How mutations in a nanobody changed its modelled grip on a Sneathia EIIA domain

The target is the PTS EIIA type-1 domain-containing protein from Sneathia, possibly shown as one domain of a longer protein. Such domains relay phosphate in bacterial sugar uptake. The binder is a nanobody, and both chains are numbered sequentially as shown here.

Target sequence: MGFFDLFKKKETNTKKVLIAPITGDVVPLDTVKDETFASKMLGDGVAIEPKESGVMLAPMDGVVDITPTLHAFTLESSDGVSILVHLGVDTVKLNGKGFEQLVESGTKVKAGDGIIKYDLAFLKENAPSVTSPVIVLESDEYKNIQKYEGQSVHAGQEKIIEIEK

Starting design: QVQLVESGGGSVQPGESLRLSCQASGRILKVISTAWYRQAPGKQRELVARIRSFGRIKYGDSAWGRFTISRDNTRNTVYLQMTSLNVEDTAVYYCNGFDLVVDEDSDFGVYWGRGTQVTVSS

The predicted pose of the binder on its target:
């Protein structure tokens, strides 16, 4: 193994890729109509404007924790990265309506696994916004958070965030 | 409303130990993480330790090998055991919590305690 190979191996171990959990348009986090998200109080990230009903997918491997109201989940990787995927704004108030849980909290999942099914038409009618934050929790702890905004993505396919530890 | 109350601060000599406690009061719905931060005079607030809902722990550089974070879910309390204290550990120590609110008006809660002073001097 040459010097260049060792350098590549080390650099690869410090990066984490998040794939799109939702099909839609990736927009800046500061467009979210909720100041706590938009101000990055929970961390840096992106948001997705959903284009269709579907299934929120795991953006990376990890252990999932789902809210009882089914509007959000957190995911924690084995290397300690935690993220929040939150569908819409004020969707906690829907008390599970428009959502269907597909896995139990505490389940180990792989990137691309289905977590929560959602009904976009219902959400558009019953929530003030469907713009959906994807947050790297405590993002200040990382060297860099690369965001891939301004693109249309399909759930499970495109990279939306790359974390440099 | 949720409140975080720190305790266990005080004045000690170099080499001694302290245990800080952070107790949550009020309505607690879903704790994602609890952390200790500190801020020395003239410095920025820095992470000391964090414990997440599934027990994963991260230590800041200043805590390496000397501090231990732990959680007692039955008491709704997170502890920071500090050993081998030195003068550079003098700071206000803050408890921080992140919680998902599931049956109130808000999607989540971010909470900070008022802090507890730790002073290390001979």
């Amino acid at each position: 193994m040459g010097f260049f190979d060792l350098f590549k191996k080390k650099e690869t171990n410090t990066k984490k890729v998040l794939i799109a959990p939702i099909t839609g348009d990736v927009v800046p986090l500061d467009t979210v109509k909720d100041e706590t998200f938009a101000s990055k109080m929970l961390g840096d990230g992106v948001a997705i404007e959903p284009k269709e009903s579907g299934v929120m997918l795991a953006p990376m491997d990890g252990v999932v924790d789902i809210t009882p109201t089914l509007h959000a989940f957190t995911l924690e990787s084995s290397d300690g990265v935690s993220i929040l995927v939150h569908l819409g704004v004020d969707t906690v108030k829907l008390n599970g309506k428009g959502f269907e849980q597909l896995v139990e909290s505490g389940t180990k999942v792989k990137a691309g696994d289905g977590i929560i099914k959602y009904d976009l038409a219902f959400l558009k009618e019953n929530a003030p916004s469907v713009t959906s934050p994807v947050i790297v929790l405590e993002s200040d702890e990382y060297k860099n958070i690369q965001k891939y905004e301004g693109q249309s993505v399909h759930a499970g396919q495109e990279k939306i965030i790359e974390i440099e530890k | 409303q949720v409140q975080l109350v720190e305790s266990g601060g005080g004045s000690v000599q170099p080499g001694e130990s302290l245990r800080l406690s952070c107790q949550a009061s009020g309505r607690i719905l879903k704790v994602i993480s609890t952390a200790w931060y500190r801020q020395a005079p003239g410095k920025q607030r820095e992470l000391v330790a964090r414990i997440r809902s599934f027990g994963r722990i991260k230590y800041g550089d200043s805590a390496w090998g000397r501090f231990t974070i732990s959680r007692d879910n039955t008491r709704n309390t997170v502890y920071l055991q500090m050993t081998s204290l030195n003068v550079e550990d003098t700071a206000v120590y803050y408890c921080n919590g992140f919680d998902l609110v599931v049956d109130e008006d808000s999607d989540f809660g971010v909470y900070w305690g008022r802090g507890t002073q730790v002073t290390v001097s001979s």

No laboratory measurement was made: structures were modelled, and each effect was called from a structure prediction model's own confidence in the interface.

In the starting model, the nanobody set its three loops over a site with acidic, greasy and histidine-bearing parts. From CDR1, K30 formed a salt bridge with the target's D65, and I32 lay against T74. In CDR2, R50 and K58 paired with the target acids E138 and E141, R52 with E138, and R56 with E76, while F54 covered V63, V64, D65 and G106. In CDR3, F98, F108 and V110 met a greasy patch that included L42, L100 rested on T67, and D107 hydrogen-bonded to H86 despite the nearby target acids D34 and D90. This design was the first incumbent.

Trial 1 was S53G. S53, in CDR2, made only slight contact with the target's D65. Following S53G, the target was predicted to be bound about as well as by the incumbent, which stayed in place. G53 had no steady contact with the target. Little was there to lose, which probably explains the small effect.

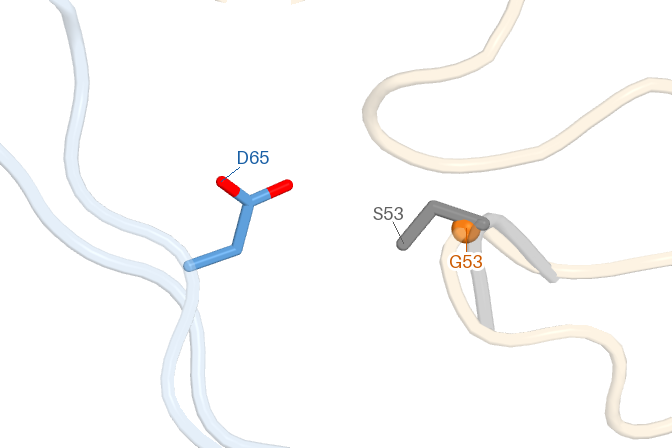
Close-up of S53G near the target's D65, with the old side chain in gray, the new one in orange and the target in blue. Only one of the repeated predictions is pictured each time, with dashes for its possible hydrogen bonds; a bond that most other predictions lack is treated as absent in the text.

Trial 2 was S33H, made on the same starting design. S33, in CDR1, just grazed the target's E138. Swap in S33H and the binder ended up, by prediction, binding much like the incumbent, so the mutation was not carried forward. H33 did hydrogen-bond to E138, but R50 and R52 already paired with that acid, so the extra bond may have added little.

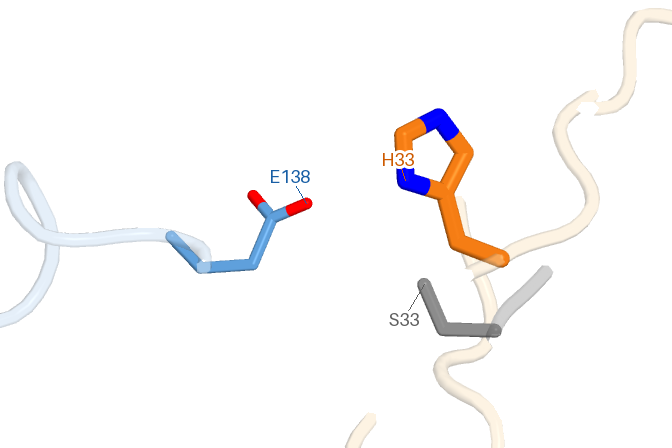
Close-up of S33H beside the target's E138.

Trial 3 was R56S. R56, in CDR2, formed a salt bridge with the target's E76, lay along S78 and G80, and used its side chain to hydrogen-bond to the backbone of S78. Under R56S, the predicted affinity moved upward, and the mutant became the incumbent. The much smaller S56 kept a hydrogen bond to E76, and V101 in CDR3 now touched T67. The contacts do not explain why giving up a salt bridge should help.

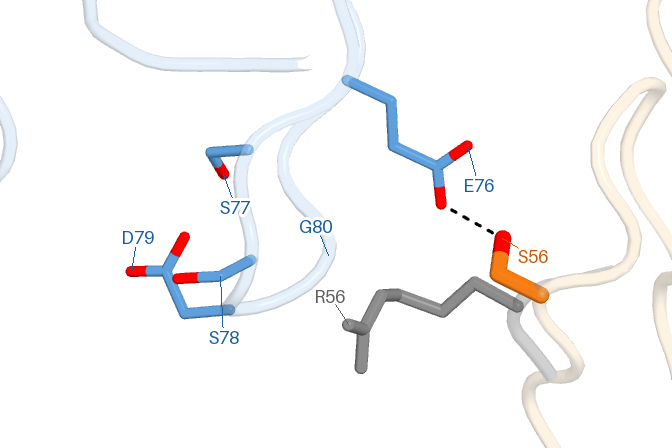
Close-up of R56S with the target residues E76, S77, S78, D79 and G80.

Trial 4 added I32Y to that design. I32, in CDR1, touched only the target's T74. Against the target, the I32Y form was predicted to perform far better than the incumbent, and it took over that role. Y32 lay against T74, L137 and E138 and hydrogen-bonded to S82 and E138. Tyrosine probably suited this spot because it joins an aromatic ring to a polar hydroxyl, where isoleucine offers only grease.

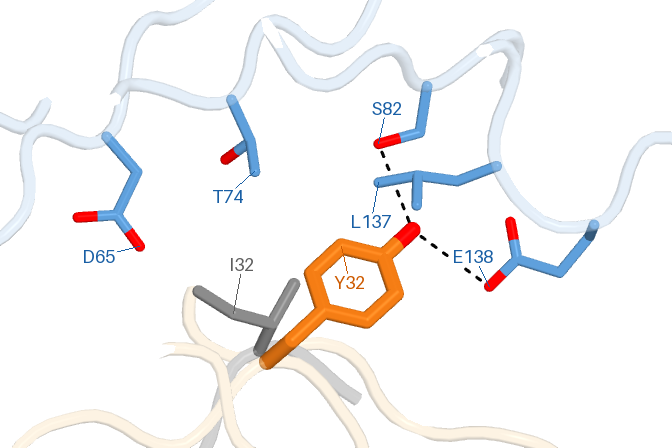
Close-up of I32Y with the target residues D65, T74, S82, L137 and E138.

Trial 5 paired two CDR2 mutations, F54N+S56D. F54 covered the target's V63, D65, S105 and G106, and S56 hydrogen-bonded to E76. Following F54N+S56D, the target was predicted to be bound far worse than by the incumbent, which was kept. Neither new residue could be placed reliably in the model. The likely trouble is a polar side chain replacing a greasy one near V63 and a second acid facing E76, though the pair cannot be separated.

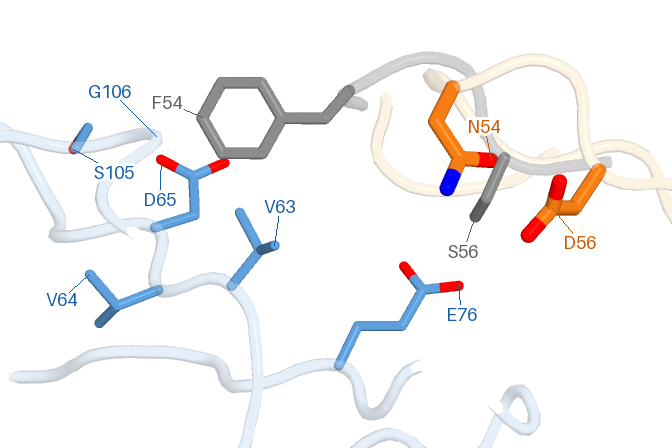
Close-up of F54N and S56D with the target residues V63, V64, D65, E76, S105 and G106.

Trial 6 was R50T. R50, in CDR2, formed salt bridges with the target's E138 and E141. Swap in R50T and the binder ended up far weaker by prediction, so R50 stayed. T50 managed a hydrogen bond to E138, but the K30 salt bridge with D65 and Y32's contacts with E138 disappeared as well. The simplest inference is that uncharged threonine cannot replace a positive charge between two acids.

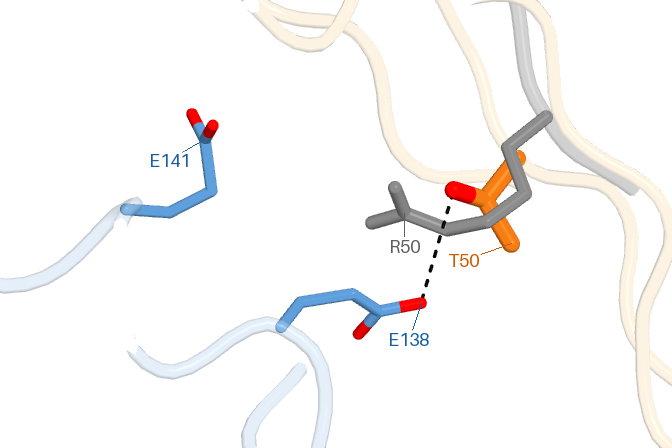
Close-up of R50T with the target residues E138 and E141.

Trial 7 was Y32F, which removes just the hydroxyl from the CDR1 tyrosine. Y32 touched the target's T74, L137 and E138 and hydrogen-bonded to S82 and E138. Under Y32F, the predicted affinity moved sharply downward, and the incumbent stood. F32 still lay against T74, S82 and L137, but both hydrogen bonds were gone. With the ring retained, the loss probably reflects the missing hydroxyl.

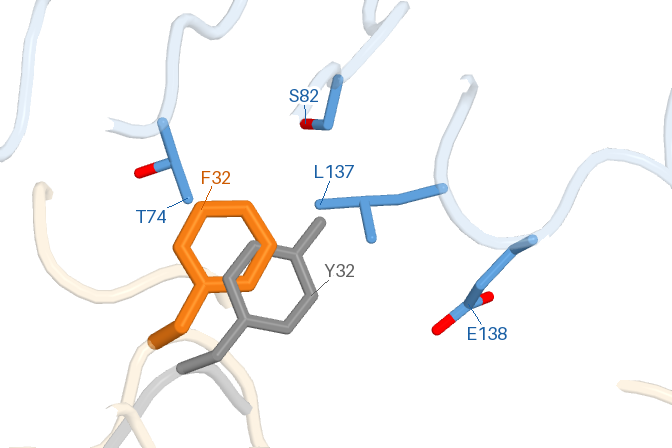
Close-up of Y32F with the target residues T74, S82, L137 and E138.

Trial 8 was Y32R, at the same CDR1 position and with the same starting contacts. Against the target, the Y32R form was predicted to perform far worse than the incumbent, and it was dropped. R32 turned to D65 and formed a salt bridge there, while K30 lost its own salt bridge with that acid. One positive charge seems to have displaced another, at the cost of the tyrosine's contacts.

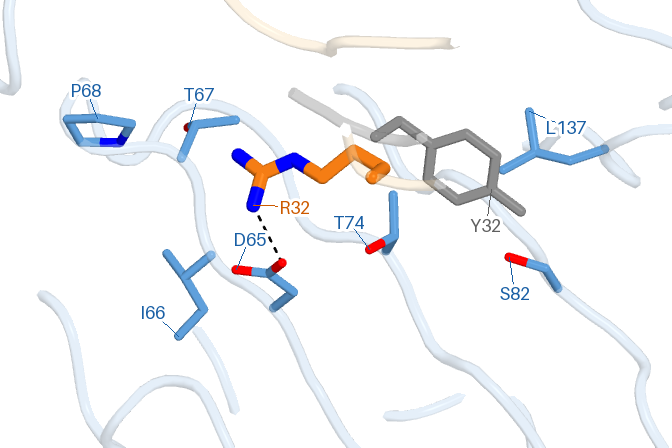
Close-up of Y32R with the target residues D65, I66, T67, P68, T74, S82 and L137.

Trial 9 combined two CDR3 mutations, F98L+D105G. F98 lay against the target's L42 and L137, and D105 only brushed V92 and K93. Following F98L+D105G, the target was predicted to be bound far worse than by the incumbent, which remained. L98 still reached L42 and L137, and G105 just grazed V92, but Y32 lost its hydrogen bond to E138 and K30 moved off P68. The smaller, non-aromatic leucine may fill the greasy patch less well, though this pair does not show which mutation did the harm.

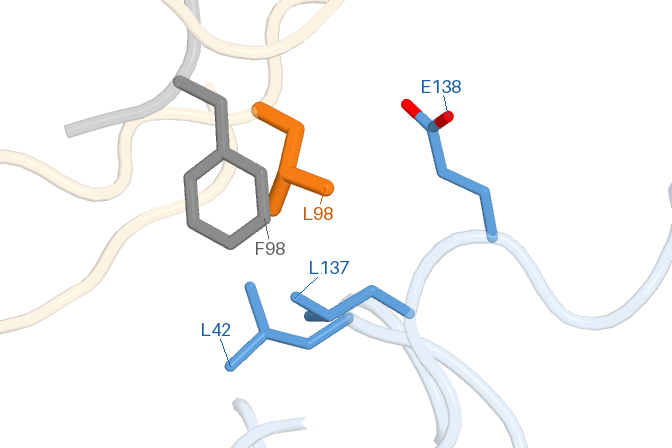
Close-up of F98L with the target residues L42, L137 and E138.

Trial 10 was F54L+V110I. F54, in CDR2, covered the target's V63, D65, S105 and G106, and V110, in CDR3, sat on M41. Swap in F54L+V110I and the binder ended up stronger by prediction, so both mutations were carried forward. L54 kept V63 and D65, and I110 kept M41. Both changes stay greasy, which fits the surroundings, but the contacts do not explain the gain or divide it between the two.

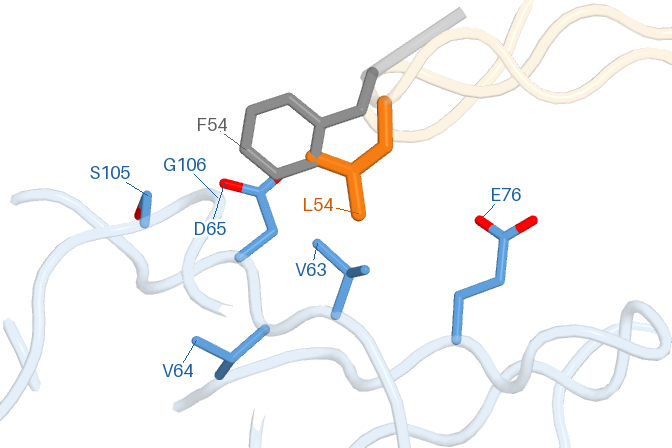
Close-up of F54L with the target residues V63, V64, D65, E76, S105 and G106.

Trial 11 was F98L alone, on the new incumbent. F98 again lay against the target's L42 and L137. Under F98L, the predicted affinity moved sharply downward, and F98 was retained. L98 made only light contact with L42 and none with L137, and D107 moved away from H71. In this pose, leucine was probably too small to cover the patch that the phenylalanine ring had filled.

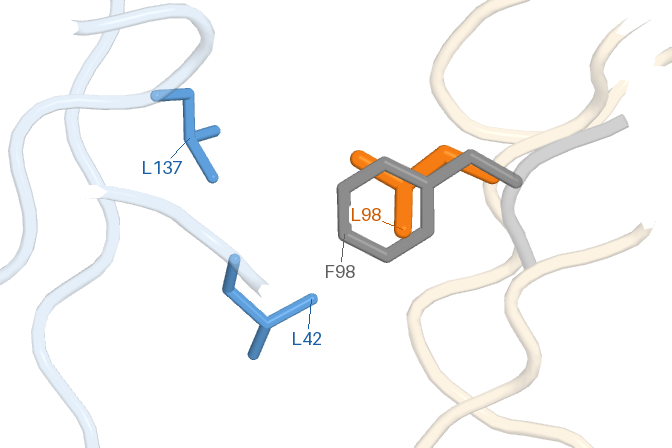
Close-up of F98L with the target residues L42 and L137.

Trial 12 joined Y32A+R50Y+V101K. Y32 held the target's T74, S82, L137 and E138, R50 paired with E138 and E141, and V101, in CDR3, touched T67. Against the target, the Y32A+R50Y+V101K form was predicted to perform far worse than the incumbent, which was kept. The binder settled in a different pose, with Y50 against K40 and M41, A32 only grazing E138, and K101 without a steady partner. Losing the R50 charge and the Y32 ring together probably freed it to move, but no single mutation can be blamed.

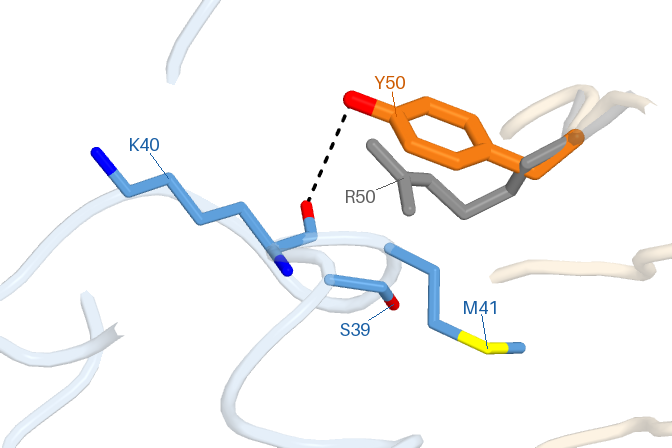
Close-up of R50Y near the target's S39, K40 and M41, with the old binder laid onto the new pose.

Trial 13 was F98L+D105P. F98 touched the target's L42 and L137, and D105 brushed V92 and K93. Following F98L+D105P, the target was predicted to be bound far worse than by the incumbent, so neither mutation was kept. L98 held L42 but not L137, and P105 only skimmed D90. K30 lost its salt bridge with D65, and D107 its hydrogen bond to H71. The reduced greasy cover at 98 is a plausible cause, with any share due to proline unknown.

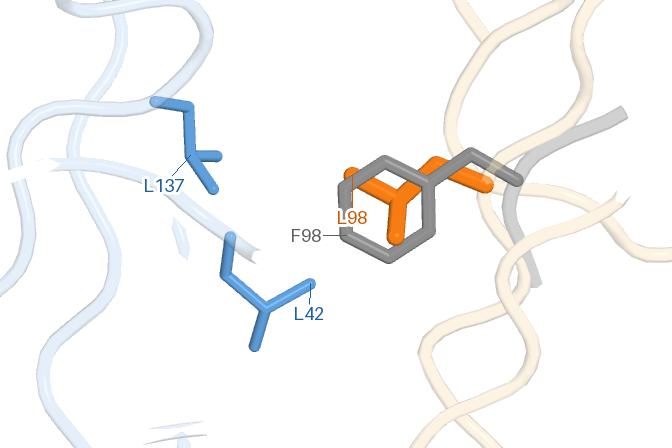
Close-up of F98L with the target residues L42 and L137.

Trial 14 was Y32W+D107R. Y32 made its usual contacts with the target's T74, S82, L137 and E138, and D107, in CDR3, hydrogen-bonded to H71 and H86. Swap in Y32W+D107R and the binder ended up far weaker by prediction, leaving the incumbent unchanged. W32 kept T74, S82 and L137 but lost E138, while R107 only grazed T36 and V92. The loss of the acid that had bonded to two histidines is a likely contributor, though the two mutations were not separated.

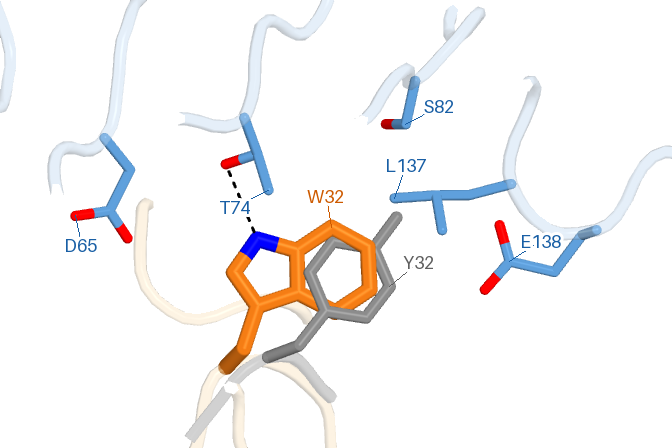
Close-up of Y32W with the target residues D65, T74, S82, L137 and E138.

Trial 15 was S56P+E104I+S106G. S56, in CDR2, hydrogen-bonded to the target's E76, while E104 and S106, in CDR3, made only light contacts, both with V92 and E104 also with K93 and N95. Under S56P+E104I+S106G, the predicted affinity moved sharply downward, and the incumbent stayed. P56 rested against E76 without a hydrogen bond, I104 and G106 still made only light contacts, and Y32 lost E138. Proline's side chain cannot hydrogen-bond to E76 as serine did, which may be part of the cause.

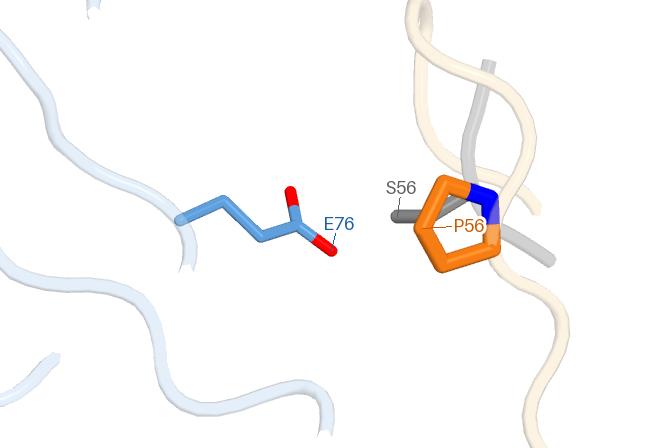
Close-up of S56P beside the target's E76.

Trial 16 was F98L+D99I+G109N, all in CDR3. F98 lay against the target's L42 and L137, while D99 and G109 had no steady contacts. Against the target, the F98L+D99I+G109N form was predicted to perform better than the incumbent, and it replaced it. The pose shifted: L98 touched L137, N109 grazed T36, M41 and L42, and S106 gained a hydrogen bond to D34. Y32 left S82 and L137 and moved against D65. The new S106 contacts may have helped, but the mutations cannot be credited separately.

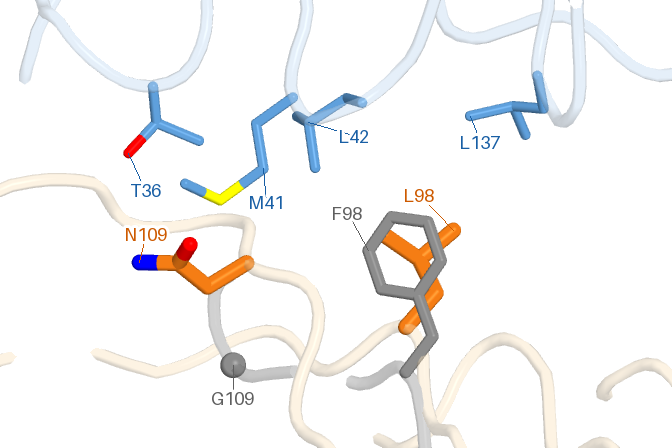
Close-up of F98L and G109N with the target residues T36, M41, L42 and L137.

Trial 17 was Y32E, in the shifted pose, where Y32 lay against the target's D65 and T74. Following Y32E, the target was predicted to be bound about as well as by the incumbent, which stayed as it was. E32 hydrogen-bonded to T74 but sat near D65, an acid like itself, and R52 lost its salt bridge with E76. The new bond may have offset the unfavorable charge.

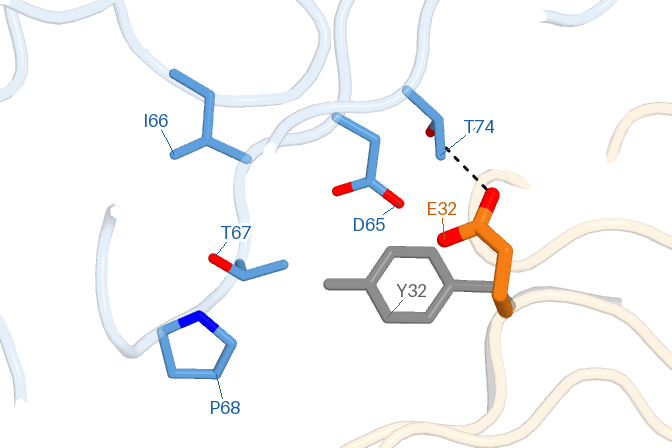
Close-up of Y32E with the target residues D65, I66, T67, P68 and T74.

Trial 18 was L100D. L100, in CDR3, lay against the target's T67. Swap in L100D and the binder ended up weaker by prediction, so L100 was kept. D100 made only light contact with T67 and H71, and S106 lost its contacts with D34 and T36. A charged side chain probably makes a poor substitute for leucine's greasy contact here.

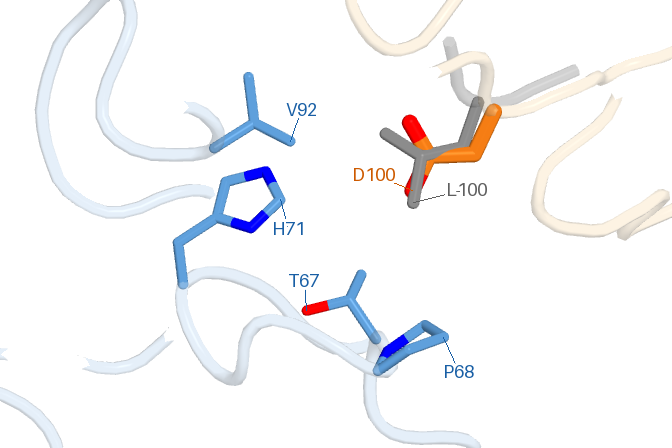
Close-up of L100D with the target residues T67, P68, H71 and V92.

The overall best was therefore the design from trial 16, which carries I32Y, F54L, R56S, F98L, D99I, G109N and V110I, and was predicted to bind far better than the starting design.

Final design: QVQLVESGGGSVQPGESLRLSCQASGRILKVYSTAWYRQAPGKQRELVARIRSLGSIKYGDSAWGRFTISRDNTRNTVYLQMTSLNVEDTAVYYCNGLILVVDEDSDFNIYWGRGTQVTVSS

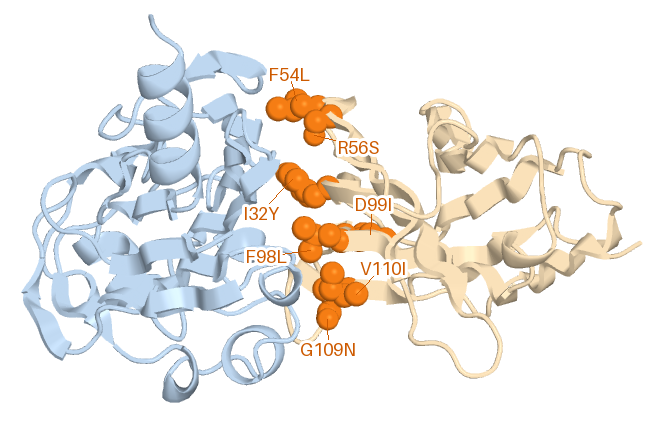
The whole final complex, with the target in pale blue, the binder in pale orange and the side chains that differ from the start shown as orange spheres.

The predictions favor a binder that sets positive charge against this target's acids. R50 is the best supported case: threonine there was far worse even with a hydrogen bond to E138, and tyrosine was far worse alongside other mutations. In the final model, K30 pairs with D65, R52 with E76 and E138, and K58 with E141, but these three were never mutated. More charge is not always better, since position 56 favored a small serine over arginine. Aspartate and proline there appeared only in losing combinations.

Position 32 depends on the pose. In the earlier one, tyrosine was strongly favored over isoleucine, phenylalanine and arginine, which points to a ring with a hydroxyl. After the shift, glutamate did about as well.

The greasy contacts call for greasy side chains. Leucine at 100 was favored over aspartate, and leucine at 54 and isoleucine at 110 arrived together in a winning pair. Position 98 needs more care: leucine was far worse alone, yet part of a better design with D99I and G109N, so it is best treated as part of that set. At 107, an acid that can bond to H71 and H86 looks worth keeping, although its replacement by arginine was tested only together with Y32W. The predictions advise most clearly against removing the charge at R50, and against putting an acid at position 100.